# A nanobody against a *Roseburia intestinalis* NERD domain-containing protein

The surface this nanobody covers is built from helices and nearby loops, with aromatic and aliphatic side chains lying among charged ones. It belongs to a NERD domain-containing protein from *Roseburia intestinalis*. All structures and binding outcomes here are computed predictions, not assay results.

Target sequence: MTKEAIEKLPEVMQSMTATLKHCSKDDASSDYMTESRLLAVNFDRFSKYYCQVVKIAQQPKTNDALYCTEDGKWYFVEFKNGSIKKDEIYWKIYDSLIMLIEAGMIPDYQFSRENISYILVYNKEKIMQEKQIKVNSAKNQIHRHIEQKQEKLFCLFELEKLQGYILDETNTYTKEQFEQLFVKKFEKLEGTDRK

Starting nanobody: QVQLQESGGGLVQAGGSLRLSCAASGTLSGIFLMGWYRQAPGKERELVAGIFNGVRPRYADSVKSRFTISRDNAKNTVYLQMNSLKPEDTAVYYCAAIRLGNELIAYWGQGTQVTVSS

The two are predicted to dock like this:
């Protein structure tokens, strides 16, 4: 996020920024899913403070990061370094959107349908190592993608069903795809690209 | 630095009404929540009603439809209209302003006693 994009956020979010690298840390392995220094809202931190304010006993699961552009496009980014469960991904999307509305950050789901996109970033190598893929259709999709030519993009977990419903765009990227399609794109647009 | 000045508490019979007021002064930018908490003896402080991000009113389930929070932006004042009061509403009511940043910072009023007799 540029300084101009940060200044257009709700004031409460302007002080909760961190690098995408920081937001991508996998606590279990201490690995980072990206080395990007692009600033984003640490949405997990916002969620924790919101729950303290409202005294919610069960903290909702929310997405890791929120990246916002100067022209008002928002990107929820979720980093998954290990196994992926479809129900957990959908739960995090729903809880993140509900929290935004309940906290007065966005007015309704029309805003999210028009202005909020979702990106799941996953570790292709770790998924192949951890599991036999032939039993689960989501795992089979990842396995087939890995065995096909590397340049084909597709959306996992039927996330495309949320496009035009409660989100603008949904994408699932490998770490390498995220670097090329998101990180380098926005570094260039921000004028912070590494030539 | 936020200063909060409360007024309007007291003793009332069940079914009655009270209106609490809280005037805020100081640095008010970055306030995420303006509202009211309450604490009954032996219980934890709980959110009663709040205006989130300056726009979104929210209520505890126990007071929904009976209490109304409002704000006068020109006076930087929040009001809590409490109708159909019950003995269970007996508590000290605190005005609060909450800023979120690197840490949660809460500013509190002195508290005002509300006592509802049966």

Numbering runs sequentially along each chain, without an antibody scheme. Every edit is in the binder, and each variant is compared with the working design, the best so far.

## L104I

L104I, in CDR3, is predicted to improve binding and enters the working design. Leucine rests against target Y49 alone, whereas isoleucine also reaches Q52 and V53. Branching nearer the backbone seems to suit this helix face, although binder F52 loses contact with target V53.

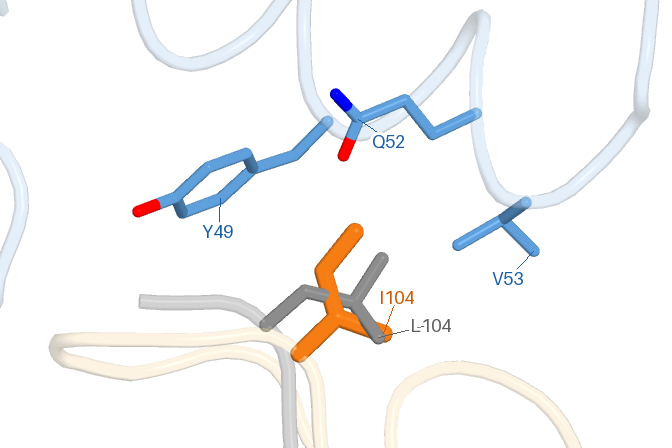
L104I beside target Y49, Q52 and V53, with the old side chain gray, the new one orange and target residues blue. Dashes in these pictures mark polar contacts in a single prediction; the discussion ignores those that don't recur across predictions.

## F32R

F32R, in CDR1, is predicted to weaken binding sharply and is dropped. Phenylalanine lies against target V12, F46, Y50, V53, A103 and M105, while the arginine variant has no reliable placement. This hydrophobic patch probably cannot compensate for burying a charge.

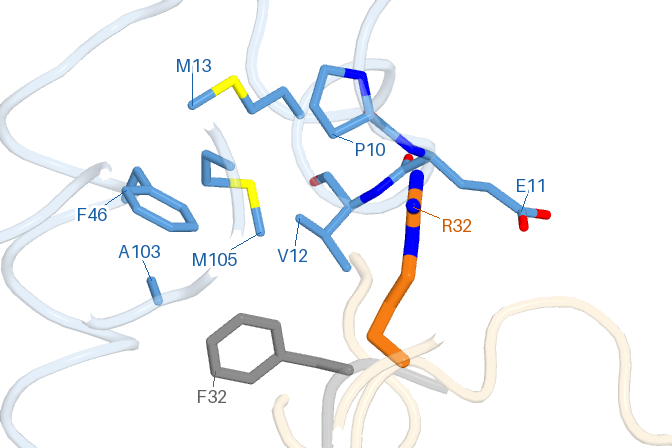
F32R laid onto the earlier pose, near target V12, F46, A103 and M105.

## F32L

With F32L, predicted binding is improved, and the edit is kept. Of the ring's partners, leucine retains only target V53, while binder L100 gains target F46. A smaller hydrophobic side chain may let the neighbouring loops settle better, even though it touches less itself.

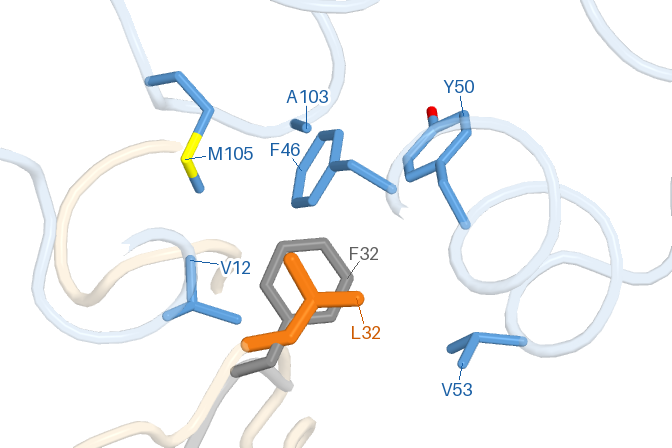
F32L among target V12, F46, Y50, V53, A103 and M105.

## L100F

L100F, in CDR3, is predicted to impair binding severely, so leucine stays. It nestles against target V12, M16, F46 and Y49, with a backbone hydrogen bond to S15. The variant cannot be positioned with confidence, perhaps because a rigid ring overfills the space.

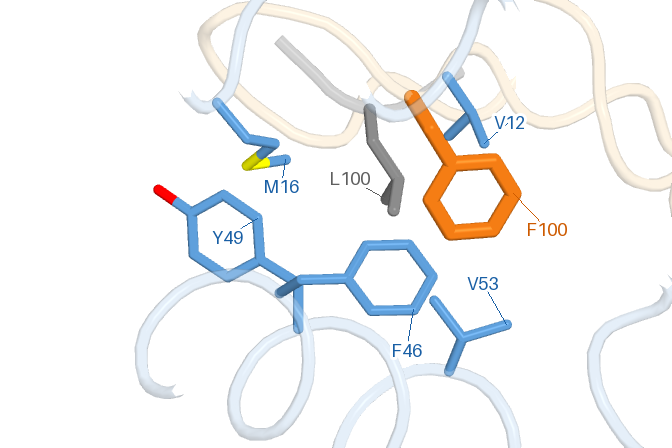
L100F laid onto the earlier pose, near target V12, M16, F46 and Y49.

## F52Q

F52Q, in CDR2, is predicted to diminish binding greatly and is discarded. Phenylalanine covers target Y50, V54 and A103; with glutamine, the arrangement of the complex becomes uncertain. A polar amide is presumably a poor cover for these nonpolar surfaces.

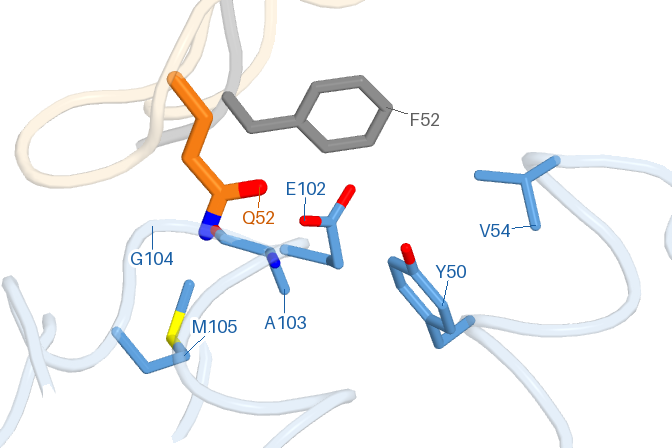
F52Q laid onto the earlier pose, near target Y50, V54 and A103.

## L28F

The CDR1 variant L28F is predicted to bind far more weakly and is set aside. Leucine only grazes target E11, yet phenylalanine leaves no dependable model of the complex. The contacts do not explain so large an effect.

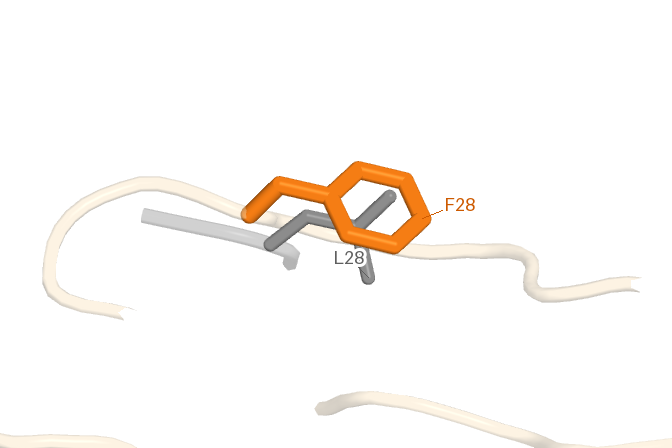
L28F laid onto the earlier pose, with no target residue close enough to draw.

## L32G

Predicted binding is greatly reduced by L32G, and leucine remains. Glycine removes the side chain that meets target V53, and the binder's placement becomes doubtful. It may leave a cavity or make CDR1 too flexible.

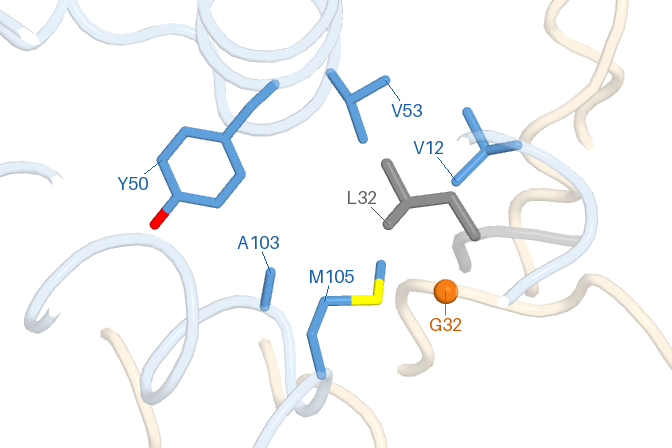
L32G near target V12, Y50 and V53.

## F52Y

F52Y is predicted to weaken binding drastically and is not adopted. It adds only a hydroxyl to the ring lying on target Y50, V54 and A103, but no trustworthy pose emerges. As with glutamine, a polar group seems unwelcome here, and crowding may contribute.

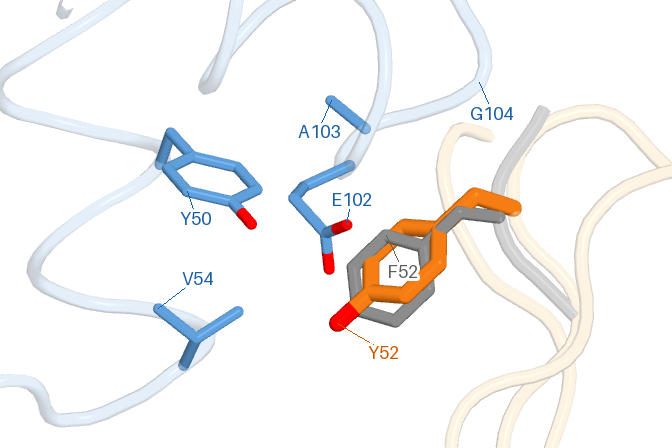
F52Y laid onto the earlier pose, near target Y50, V54 and A103.

## M34E/F52L

Together, M34E in CDR1 and F52L are predicted to boost binding, and both join the working design. Position 34 makes no lasting target contact before or after, while leucine preserves the ring's contacts with target Y50, V54 and A103.

Elsewhere, binder S29 gains target E11 and binder L32 gains target Y50. Binder R56 loses target G104, and binder R58 its hydrogen bond to target Y50. A compact side chain at 52 may ease the fit, but neither edit can be credited alone.

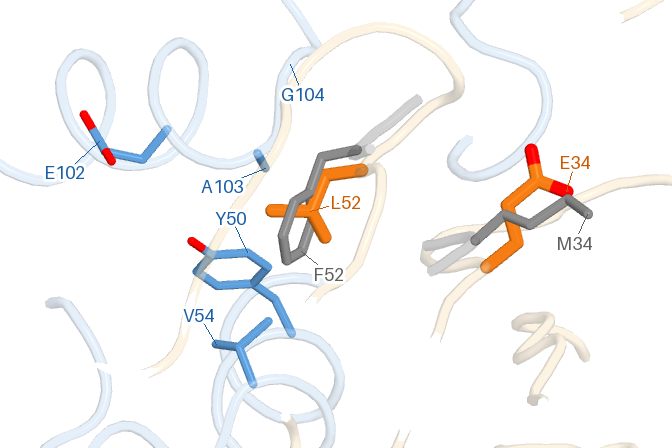
The M34E/F52L variant near target Y50, V54 and A103.

## G101W

G101W, in CDR3, is predicted to impair binding, so glycine stays. The backbone hydrogen bond to target R45 survives, but the indole adds no steady packing, and binder S29 loses target E11. Why this amounts to a penalty is unclear from the contacts.

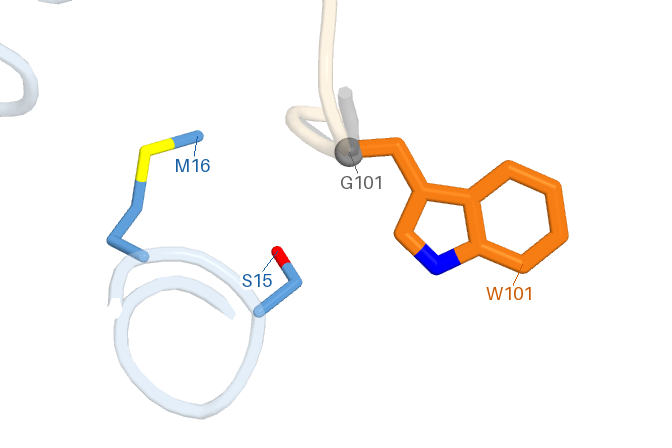
G101W near target S15 and M16.

## L32Y

The L32Y variant is predicted to bind much more weakly and is rejected. Leucine now sits against target V12, Y50 and V53, whereas tyrosine yields no convincing complex. Since phenylalanine could be modelled here earlier, the hydroxyl may be the greater burden, adding to the ring's bulk.

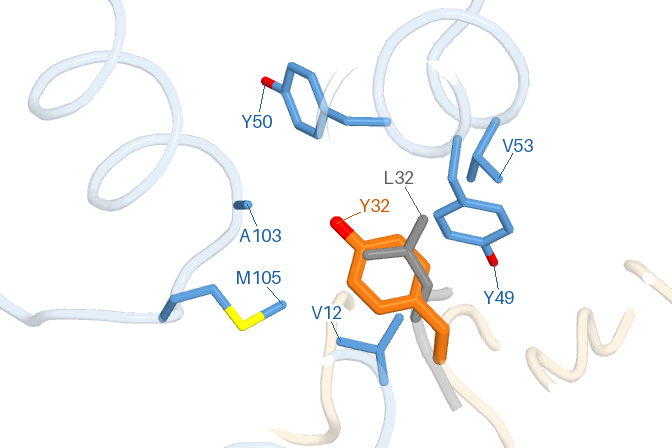
L32Y near target V12, Y50 and V53.

## N53Q

N53Q, in CDR2, is predicted to diminish binding steeply and is left out. Asparagine hydrogen-bonds to the backbone of target G104 and lies against G104 and M105. With glutamine the pose is unresolved; its extra methylene probably carries the amide out of position.

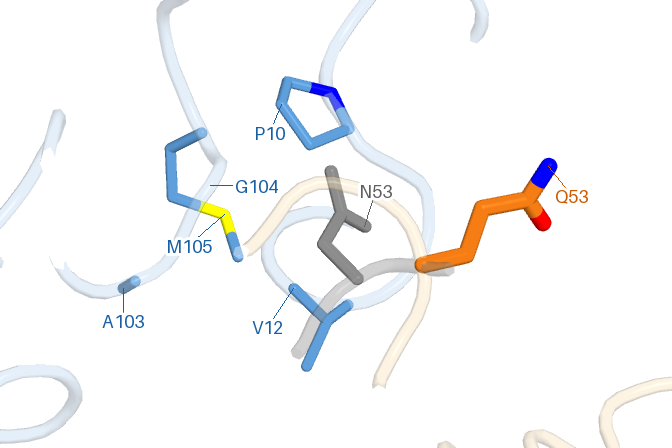
N53Q laid onto the earlier pose, near target G104 and M105.

## N102D

Predicted binding is essentially unchanged by N102D in CDR3, and asparagine is retained. Aspartate keeps the backbone hydrogen bonds to target R45 and Y49 and adds a salt bridge to R45. Binder R56 regains target G104, but binder S29 and L32 lose target E11 and V12, respectively. These losses, or the cost of desolvating the charges, may cancel the gain.

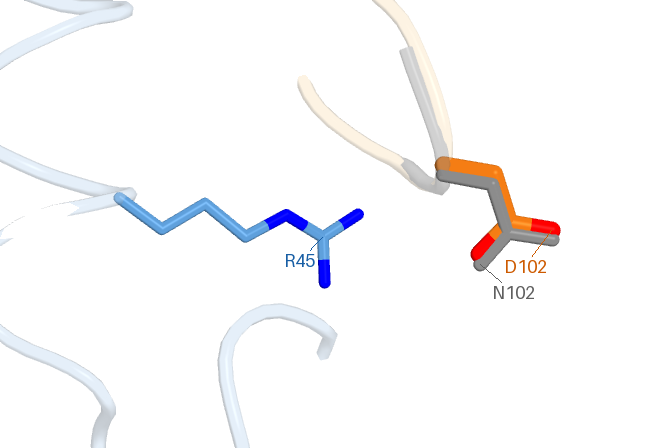
N102D beside target R45.

## L32F/I104L

L32F/I104L restores two starting residues and is predicted to weaken binding greatly; neither is kept. Phenylalanine regains target F46, A103 and M105, while leucine at 104 gives up target Q52 and V53. Binder S29, L52 and L100 also lose contacts with target E11, Y50 and S15, respectively. The result agrees with the earlier single edits, though it does not apportion the loss between them.

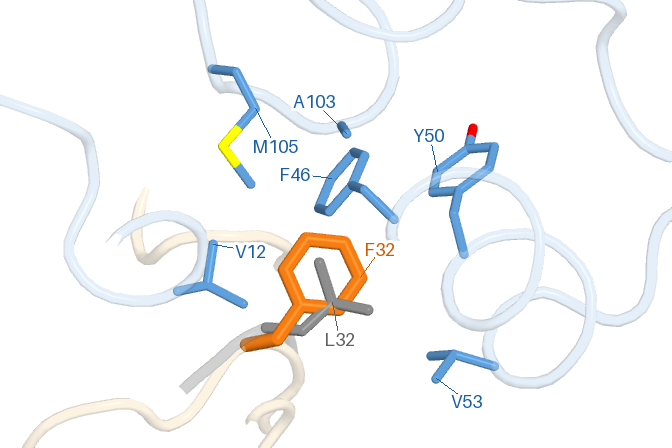
L32F among target V12, F46, Y50, V53, A103 and M105.

## G30N/L52F

Pairing G30N in CDR1 with L52F is predicted to impair binding, and the working design stands. Asparagine keeps the backbone hydrogen bond to target E11 and also leans on that residue. Phenylalanine meets target Y50, V54 and A103, as leucine does.

Binder R58 exchanges packing on target V54 for a hydrogen bond to Y50 and a salt bridge to E102. Binder S29 and L32 lose target E11 and V12, respectively. Either edit could be responsible.

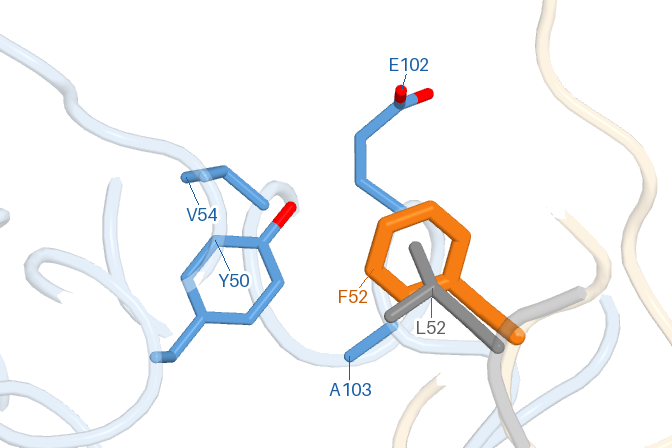
L52F near target Y50, V54, E102 and A103.

## G101Y

G101Y leaves predicted binding about the same and is not carried forward. Tyrosine merely brushes target S15, and the backbone hydrogen bond to target R45 disappears. Binder R58 and N102 gain hydrogen bonds to target V54 and S15, while binder S29, L52 and N53 each lose packing. Position 101 can evidently hold a ring, so bulk alone is an incomplete explanation for tryptophan's result.

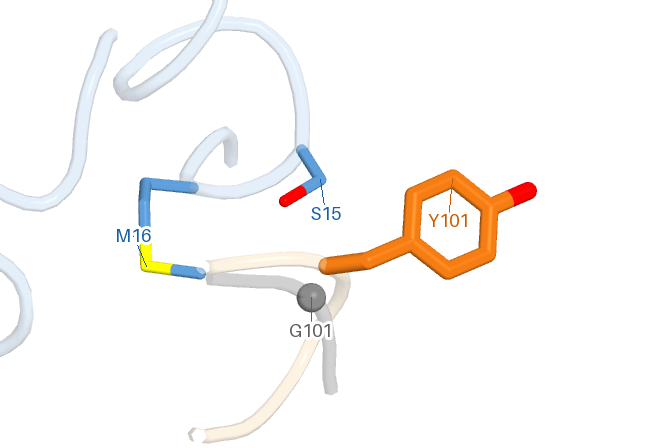
G101Y near target S15 and M16.

## N53T

N53T is predicted to diminish binding heavily, so asparagine stays. Threonine leaves target G104 and M105 for P10 and E11, with a backbone hydrogen bond to Y49, and binder L52 loses target Y50 and A103. These new partners suggest a shifted binder. Both longer glutamine and shorter threonine seem to lack asparagine's particular reach.

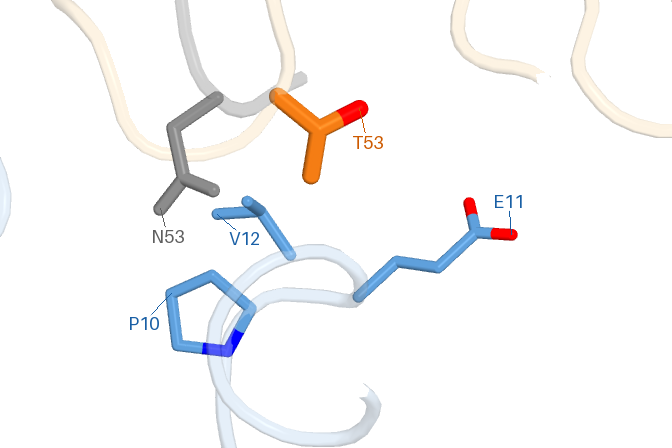
N53T near target P10, E11 and V12, with the old binder laid onto the new pose.

## G30T

With G30T, predicted binding is strongly reduced, and glycine is kept. The backbone hydrogen bond to target E11 vanishes, threonine finds no stable partner, and binder S29 also loses E11. Because asparagine preserved that bond, threonine's branching near the backbone may be what disturbs the loop.

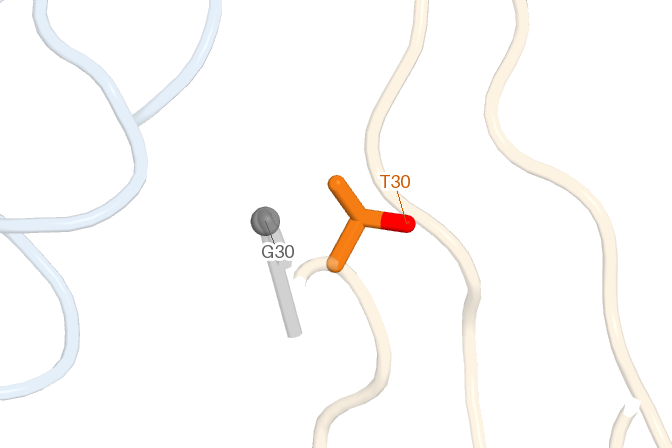
G30T with the old binder laid onto the new pose and no target residue close enough to draw.

## The final design

The best design overall carries F32L/M34E/F52L/L104I. It is predicted to bind far more tightly than the starting nanobody, and its interface is modelled with confidence.

Final sequence: QVQLQESGGGLVQAGGSLRLSCAASGTLSGILLEGWYRQAPGKERELVAGILNGVRPRYADSVKSRFTISRDNAKNTVYLQMNSLKPEDTAVYYCAAIRLGNEIIAYWGQGTQVTVSS

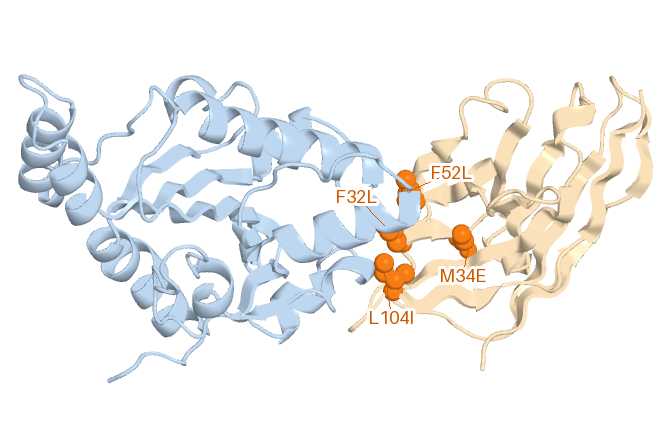
The whole final complex, with the target pale blue, the binder pale orange and side chains that differ from the start as orange spheres.

## What this target wants from a binder

The predictions favor medium-sized aliphatic side chains on the hydrophobic centre: leucine at binder 32 against target V12, Y50 and V53, leucine at 100 against V12, F46 and Y49, and isoleucine at 104 against Y49, Q52 and V53. Binder 52 needs a nonpolar cover for target Y50, V54 and A103, with leucine favored in combination with E34. Binder L33, Y37 and I98 also meet target V53 but were never varied.

Around this centre, the predictions favor hydrogen bonds involving the backbone: binder G30 to target E11, binder N53 to target G104, and binder G101 and N102 to target R45. An extra salt bridge from 102 brings no predicted benefit.

They disfavor polar or charged groups at binder 32 and 52, glycine at 32, phenylalanine at 28, 32 or 100, tryptophan at 101, threonine at 30, and glutamine or threonine at 53. On this surface, close fit appears to matter more than how many target residues a side chain touches.